The target is Ragulator complex protein LAMTOR5.

Target sequence: MESTLEQHLDDTMKNPAIIGVLCTDQQGHILGCRGSLSDEHGGVVSVLARQAASLTKDPTDSPTVCLESDSGNILVRAHGTITVAVHKMSS

Starting nanobody sequence: DVQLVESGGGSVQAGGSLRLSCAASGRTSSIKIMAWFRQAPGKEREFVVAIRLSDDATSYADSVKGRFTISVDNAKDTVYLQMNSLKPEDTAVYYCAALSARGNYKNSKRYWGLGTQVTVSS

Folding the sequences together gives this model.
């Protein structure tokens, strides 16, 4: 289980446009991270994904939240019980 | 701070080639990614190619694969875009971009060049 998640994190970081990745559970507990995203971001990331999901009637339709700033973009999306955030150059 | 200066733009007939350069200056040691974007008149800016400086990994937009090649110099502060088999639809302003980072997200910053015009006539 943890080795499969670690493989997913490593695979995500293979994309040269990504410099950070973070996975949390539904409560914002860190399941794993790499690069520019870390433990301190878990709570905010999980809340953003949860609030965005409330905008849809279909529980299988998880929206992506894109935070654009001078620091690049953070894309946040819930995937079932896991929330994933990536820090990248573009959306 | 990082400054990016593009050069090498111009006009060329379809089927021709151009080589763009982007020189980075300033705090270049913090740059993690260099990239090219382009914007045609009336269109949104679109991704063309990126290179991660730590391992030279590259990712190309499907529309340019096989025709465009990104490379960097040994000091990794100048990036090049070799554009071959140019088509009229490649006509755009080409922007160099860099994403710098020193540790976490709050110390990250994205920089843009001023752009260089590429015009491909049929």
């Amino acid at each position: 289980m943890e080795s499969t998640l670690e493989q997913h994190l490593d695979d995500t970081m293979k994309n040269p446009a990504i410099i950070g990745v973070l996975c949390t559970d539904q409560q914002g507990h860190i399941l794993g991270c790499r690069g520019s995203l870390s433990d301190e971001h878990g709570g905010v990331v999980s809340v953003l994904a949860r609030q965005a999901a409330s905008l849809t009637k279909d529980p299988t339709d998880s929206p992506t939240v894109c935070l654009e700033s001078d620091s690049g973009n953070i894309l946040v999306r819930a995937h079932g019980t896991i929330t994933v955030a990536v820090h990248k150059m573009s959306s | 701070d990082v400054q990016l200066v593009e050069s090498g733009g111009g006009s060329v007939q379809a089927g021709g080639s151009l080589r763009l350069s982007c020189a980075a200056s300033g705090r270049t040691s913090s740059i993690k990614i260099m990239a090219w974007f382009r914007q045609a008149p009336g269109k949104e800016r679109e991704f063309v190619v990126a290179i991660r400086l730590s391992d030279d990994a590259t990712s190309y937009a499907d529309s340019v694969k096989g025709r465009f090649t990104i490379s960097v110099d040994n000091a990794k502060d100048t990036v090049y875009l070799q554009m071959n088999s140019l088509k009229p639809e490649d006509t755009a302003v080409y922007y160099c971009a860099a994403l710098s980072a020193r540790g976490n997200y709050k110390n990250s910053k994205r920089y843009w060049g001023l752009g260089t015009q590429v015009t491909v006539s049929s």

All structures and outcomes described here are computed predictions, and none has been measured.

The first variant carries L99V (numbering is sequential along each chain) and scores below the starting design. The binder's Leu99, in CDR3, rests against the target's Ile19 and Met89. Valine is also hydrophobic but is shorter, so it may fail to reach across this pair. Its own position cannot be modelled reliably, and the starting design remains the current lead.

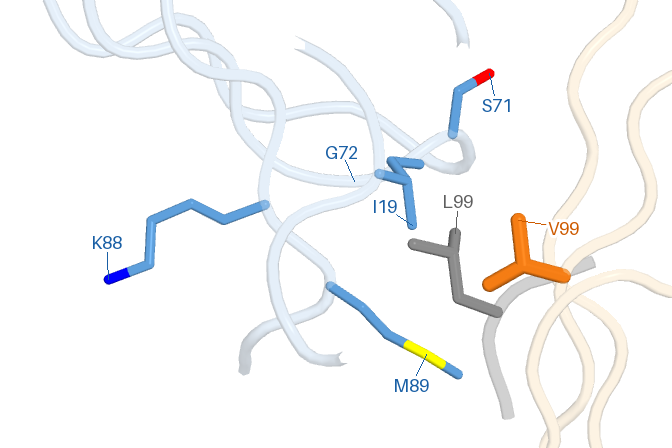
Close-up of L99V near the target's Ile19 and Met89, with the old side chain in gray, the new one in orange and target residues in blue. These views use one predicted model apiece and draw its polar contacts as dashes; a bond that most other predictions lack is treated as absent in the text.

Combining K32Y with L99V is also expected to reduce affinity relative to the current lead. The binder's Lys32, in CDR1, only grazes the target's Ile19, and neither new side chain is placed with certainty. Since L99V is unfavorable alone, the effect of the tyrosine is unknown, except that it does not rescue the valine. Neither change is kept.

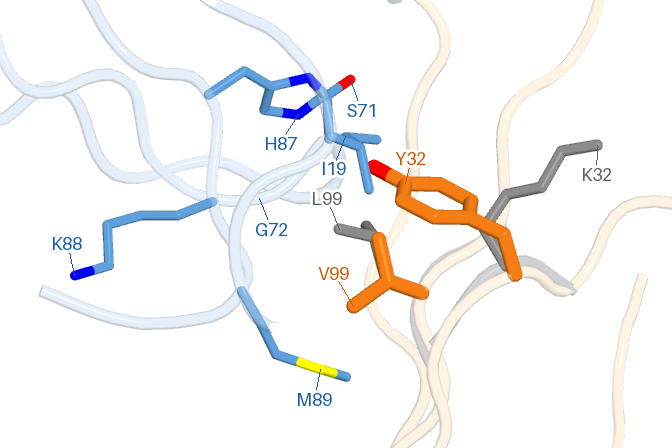
K32Y and L99V, laid onto the earlier design's pose, with the target's Ile19, His87 and Met89.

R110Y scores below the current lead. Arg110, in the binder's CDR3, makes a backbone-to-backbone hydrogen bond with the target's Asp70, lies against Gly72 and Met89, and hydrogen bonds to Asn73 and the Met89 backbone. The tyrosine's placement is uncertain, but a rigid ring is plausibly a poor substitute for a flexible chain that reaches several polar partners.

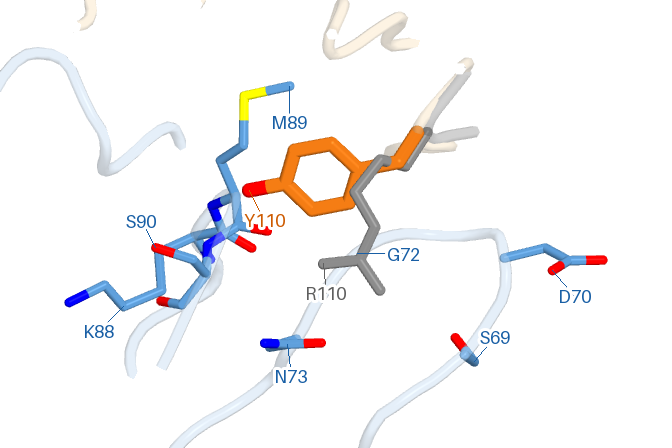
R110Y, superimposed on the earlier design's pose, among the target's Asp70, Gly72, Asn73 and Met89.

At the same position, R110K is expected to leave affinity about unchanged. Lysine keeps the backbone hydrogen bond with the target's Asp70 and touches Asp70 and Gly72, while giving up the bonds to Asn73 and Met89. This suggests that arginine's particular hydrogen bonds are dispensable when another long, polar side chain takes its place. With nothing gained, Arg110 stays.

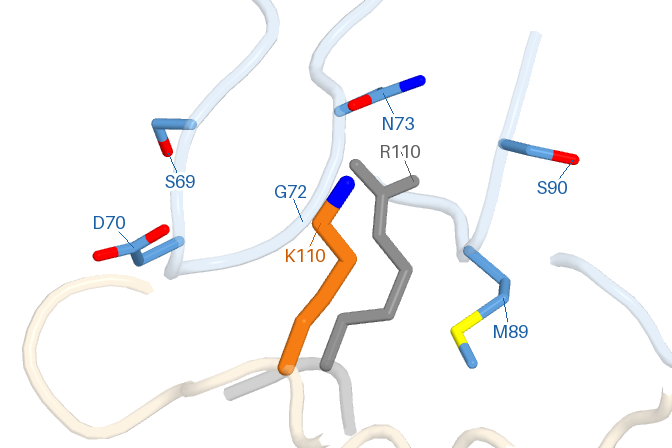
R110K beside the target's Asp70, Gly72, Asn73 and Met89.

A variant with both A97H and S108N scores below the current lead. In the binder's CDR3, Ala97 has only a glancing contact with the target's Met89, while Ser108 sits against Ser71 and forms a backbone hydrogen bond with it. Both replacements are larger and polar, so crowding is possible. Without a dependable structure or separate variants, the loss cannot be assigned to either.

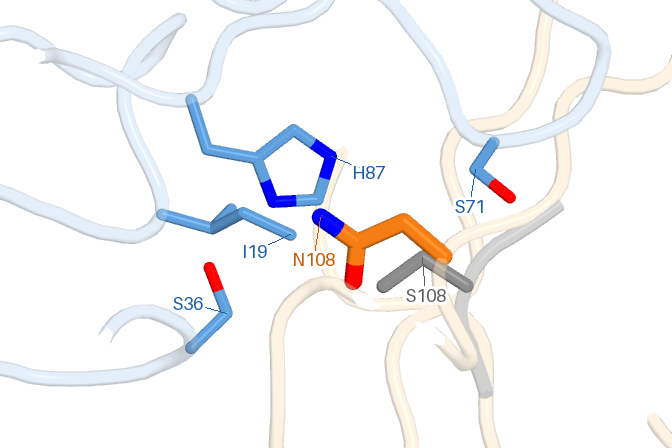
S108N, laid onto the earlier design's pose, with the target's Ile19, Ser36, Ser71 and His87.

I33L scores about level with the current lead and is not adopted. The binder's Ile33, in CDR1, meets a hydrophobic patch formed by the target's Ala17, Ile19 and Met89. Leucine has the same size and similar chemistry with different branching, which may be why it is tolerated, although its contacts remain unresolved.

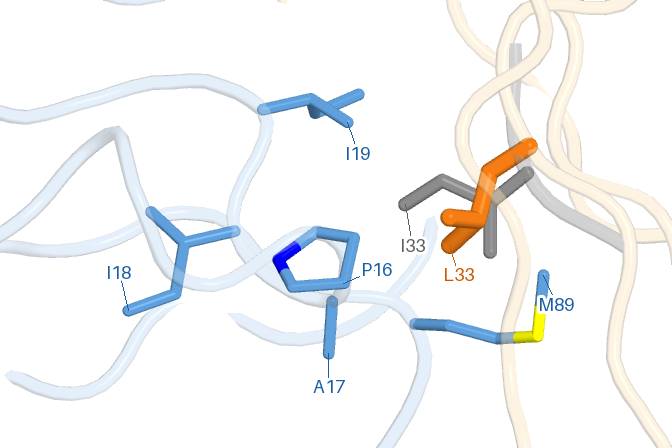
I33L next to the target's Ala17, Ile19 and Met89.

The change K109T is expected to reduce affinity. Lys109, in the binder's CDR3, only brushes the target's Asp70 and Ser71, and the threonine cannot be located reliably, so direct contacts do not explain the result. Losing a positive charge near Asp70 could matter, as could putting a branched residue into the loop. The lysine is retained.

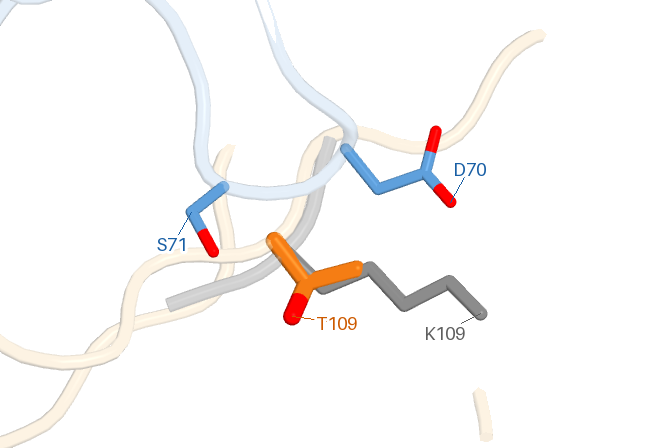
K109T, overlaid on the earlier design's pose, near the target's Asp70 and Ser71.

Together, I51R and S59R score above the starting design, and this variant becomes the current lead. Both changes lie in the binder's CDR2. Position 51 has no persistent contact with the target as either isoleucine or arginine, while position 59 touches the target's Pro16 before and after. The long arginine side chain may cover more of the proline ring than serine does, but the contacts show no clear cause, and neither change can take the credit alone.

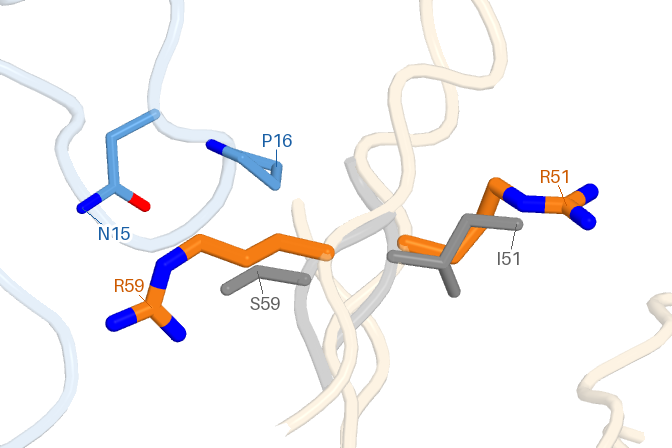
I51R and S59R, shown with the target's Asn15 and Pro16.

On this new background, R110S scores below the current lead. The binder's Arg110 here hydrogen bonds to the target's Asn73 and to the backbones of Ser69, Asp70 and Met89, while lying along Gly72 and Met89. No trustworthy arrangement emerges for serine. Given that lysine is tolerated, a reasonable inference is that serine is too short to occupy this site, and the change is dropped.

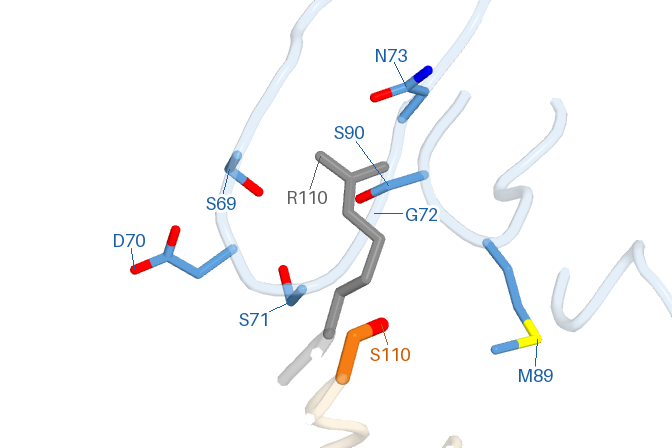
R110S among the target's Ser69, Asp70, Gly72, Asn73 and Met89.

S108V is expected to enhance affinity and joins the current lead. Where the binder's Ser108 contacts only the target's Ser71, valine reaches Ile19 and His87 as well, though without the backbone hydrogen bond. Its nonpolar side chain probably suits the surface around Ile19 better than a hydroxyl does.

Neighboring contacts shift too. The binder's Tyr105 loses its backbone hydrogen bond with the target's Ser36 and now leans against Ser36 and Ile19, while the binder's Ile33 loses contact with Ala17 and Ile19. A change can therefore be favorable even when it costs hydrogen bonds.

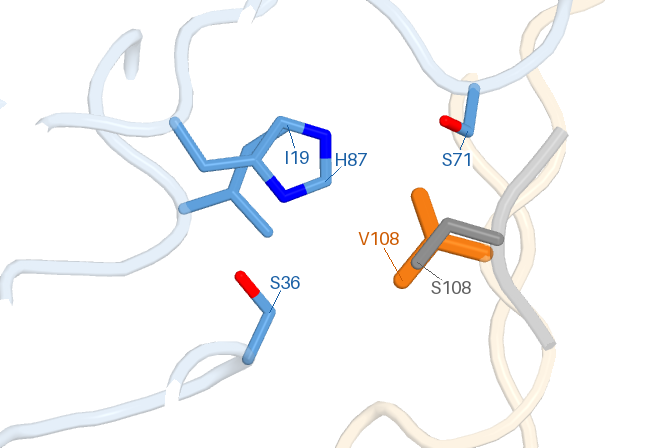
S108V with the target's Ile19, Ser36, Ser71 and His87.

Y105T scores far below the current lead. Tyr105, in the binder's CDR3, now spreads over the target's Ile19, Gly35 and Ser36. Glycine has no side chain, so it leaves backbone exposed for a broad residue to lie on. The threonine's contacts are uncertain, but it is probably too small to cover this surface or to shield Ile19 as tyrosine does.

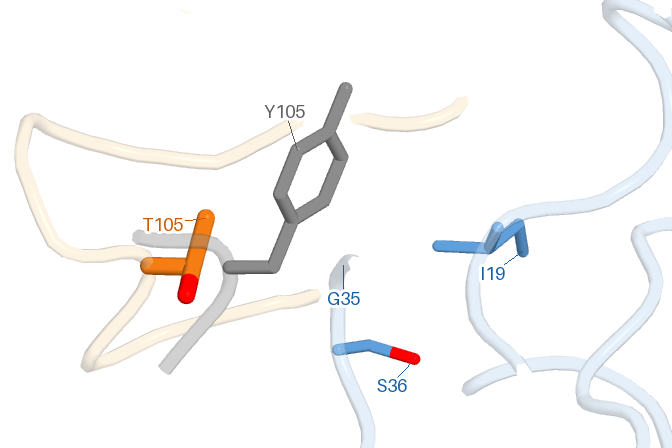
Y105T, laid onto the earlier design's pose, beside the target's Ile19, Gly35 and Ser36.

Y105E is likewise expected to reduce affinity sharply. It removes the same ring from the target's Ile19, Gly35 and Ser36, and the model does not settle on a position for the replacement. Glutamate is longer than threonine, but its charged end prefers water and would be costly to bury against isoleucine. Extra length alone does not appear to satisfy this site.

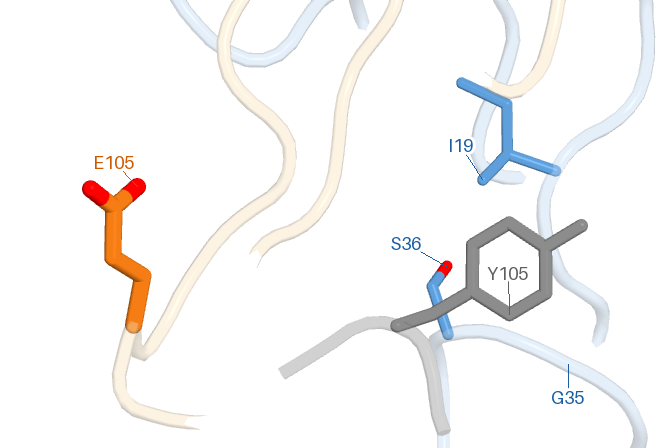
Y105E, superimposed on the earlier design's pose, with the target's Ile19, Gly35 and Ser36.

Pairing N104R with Y105H gives a variant that scores far below the current lead. The binder's Asn104 makes only marginal contact with the target's Gly35, next to the patch covered by Tyr105, and neither replacement has a well-defined position. Histidine keeps a ring, but a smaller and more polar one. The result fits a need for hydrophobic bulk at 105, although the arginine may contribute to the loss. Asn104 and Tyr105 both stay.

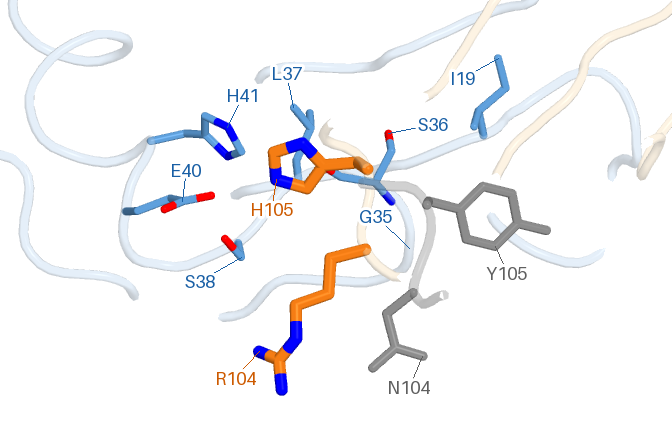
N104R and Y105H, overlaid on the earlier design's pose, near the target's Ile19, Gly35, Ser36 and Glu40.

V108P scores above the current lead and replaces it. The binder's Val108 touches the target's Ile19, Ser71 and His87, whereas proline keeps only Ile19, so added contact is not the explanation. Proline restricts the backbone and may hold CDR3 in a shape suited to the target, lowering the cost of ordering the loop. Both favorable changes at this position put a compact, nonpolar side chain against Ile19.

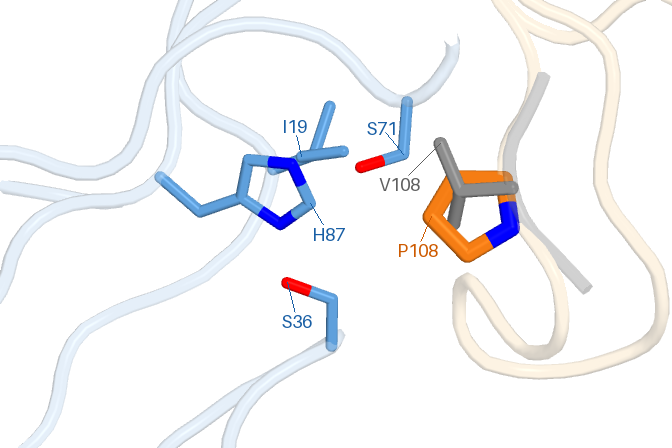
V108P alongside the target's Ile19, Ser36, Ser71 and His87.

R110Q is expected to enhance affinity and is carried forward into the current lead. Glutamine preserves the backbone hydrogen bond with the target's Asp70 and the contact with Met89. It gives up arginine's contact with Gly72 and bonds to the Ser69 and Met89 backbones, and instead rests against Ser90 and hydrogen bonds to its backbone.

Elsewhere, the binder's framework residues Phe37 and Arg45 gain contact with the target's Ser91, and the binder's Pro108 gains a backbone hydrogen bond to Ser71. A somewhat shorter, neutral side chain may let the target's C-terminal tail settle against the framework. Positive charge appears unnecessary at 110.

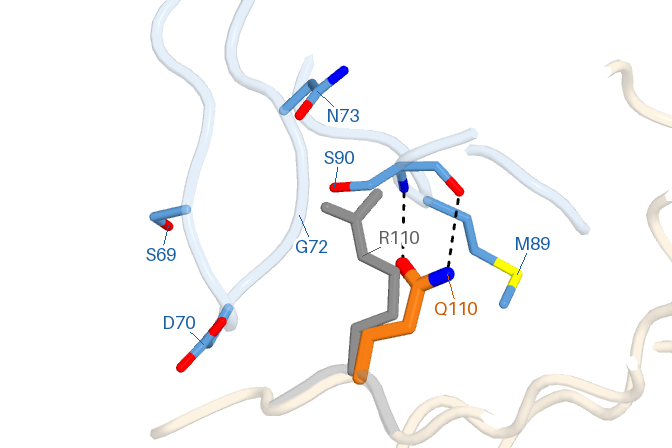
R110Q among the target's Ser69, Asp70, Gly72, Met89 and Ser90.

With A35M, the variant scores far below the current lead. The binder's residue 35, in CDR1, touches the target's Met89 as either alanine or methionine. The binder's Ala50 gains contact with the target's Pro16, but its Arg45 loses Ser91 and its Gln110 loses the backbone bond with Asp70. The added bulk probably crowds the space that Met89 occupies and displaces nearby parts of the interface, so alanine is kept.

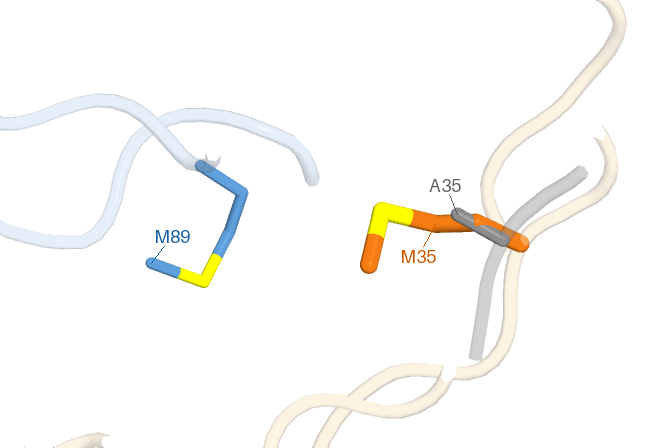
A35M next to the target's Met89.

Y105L combined with K109R scores about the same as the current lead and is not adopted. The binder's Leu105 keeps contact with the target's Ile19 but not Gly35 or Ser36. Lys109 by now forms a salt bridge with the target's Asp70, which becomes a simple contact with arginine.

Around them, the binder's Lys106 takes over from Asn104 against the target's Gly35 and hydrogen bonds to its backbone. The binder's Ala50 gains Pro16, its Leu99 loses Met89, and its Pro108 loses the bond to Ser71. These gains and losses may offset one another. At least alongside K109R, a large aliphatic residue can stand in for tyrosine.

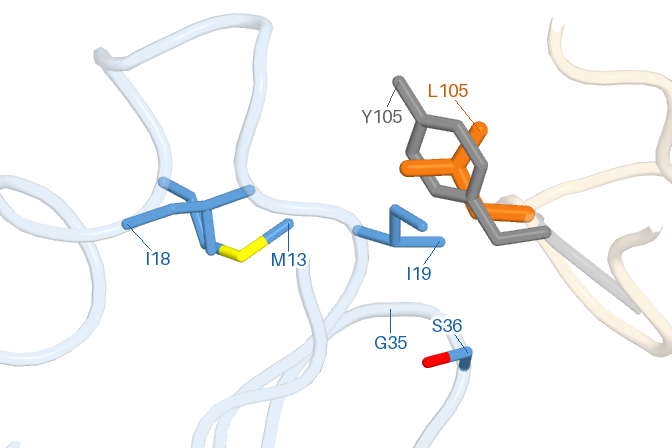
Y105L with the target's Ile19, Gly35 and Ser36.

The best design overall carries I51R, S59R, S108P and R110Q, and it scores far above the starting nanobody, with a confidently predicted interface.

Final sequence: DVQLVESGGGSVQAGGSLRLSCAASGRTSSIKIMAWFRQAPGKEREFVVARRLSDDATRYADSVKGRFTISVDNAKDTVYLQMNSLKPEDTAVYYCAALSARGNYKNPKQYWGLGTQVTVSS

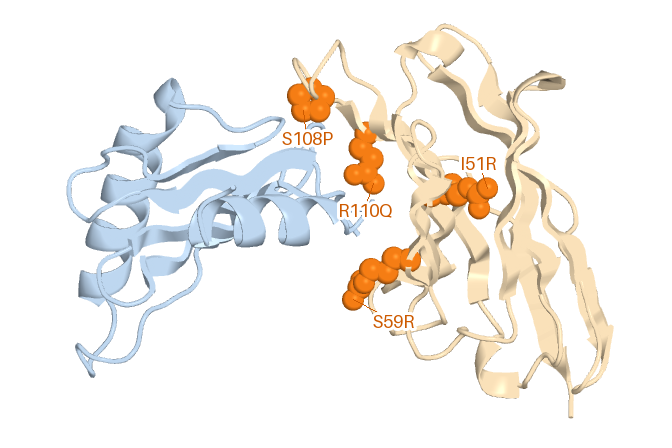
The whole final complex, with the target in pale blue, the binder in pale orange and the side chains that differ from the start as orange spheres.

Against LAMTOR5, the predictions favor a binder that covers the target's hydrophobic Ile19 and Met89 with well-fitted side chains. Binder position 105 calls for hydrophobic bulk, preferably tyrosine, with leucine tolerated in the company of K109R. Position 108 favors a compact nonpolar residue, proline above valine and valine above serine. Leucine at 99 spans both target residues, while isoleucine at 33 and a small alanine at 35 accommodate Met89.

Around this core, the predictions favor a long, flexible, polar residue at binder position 110, best of all glutamine, which links the target's Asp70 and Ser90. Lysine at 109 pairs with Asp70, and the binder's Phe37, Arg45 and Trp112 receive the target's tail at Ser90 and Ser91. In CDR2, the binder's Arg52 bonds to the backbone of the target's Met13 and joins Arg59 against Pro16, although the arginines at 51 and 59 are supported only as a pair. The changes to avoid, by these predictions, are small or charged residues at 105, added bulk at 35, valine at 99, threonine at 109, and serine or tyrosine at 110.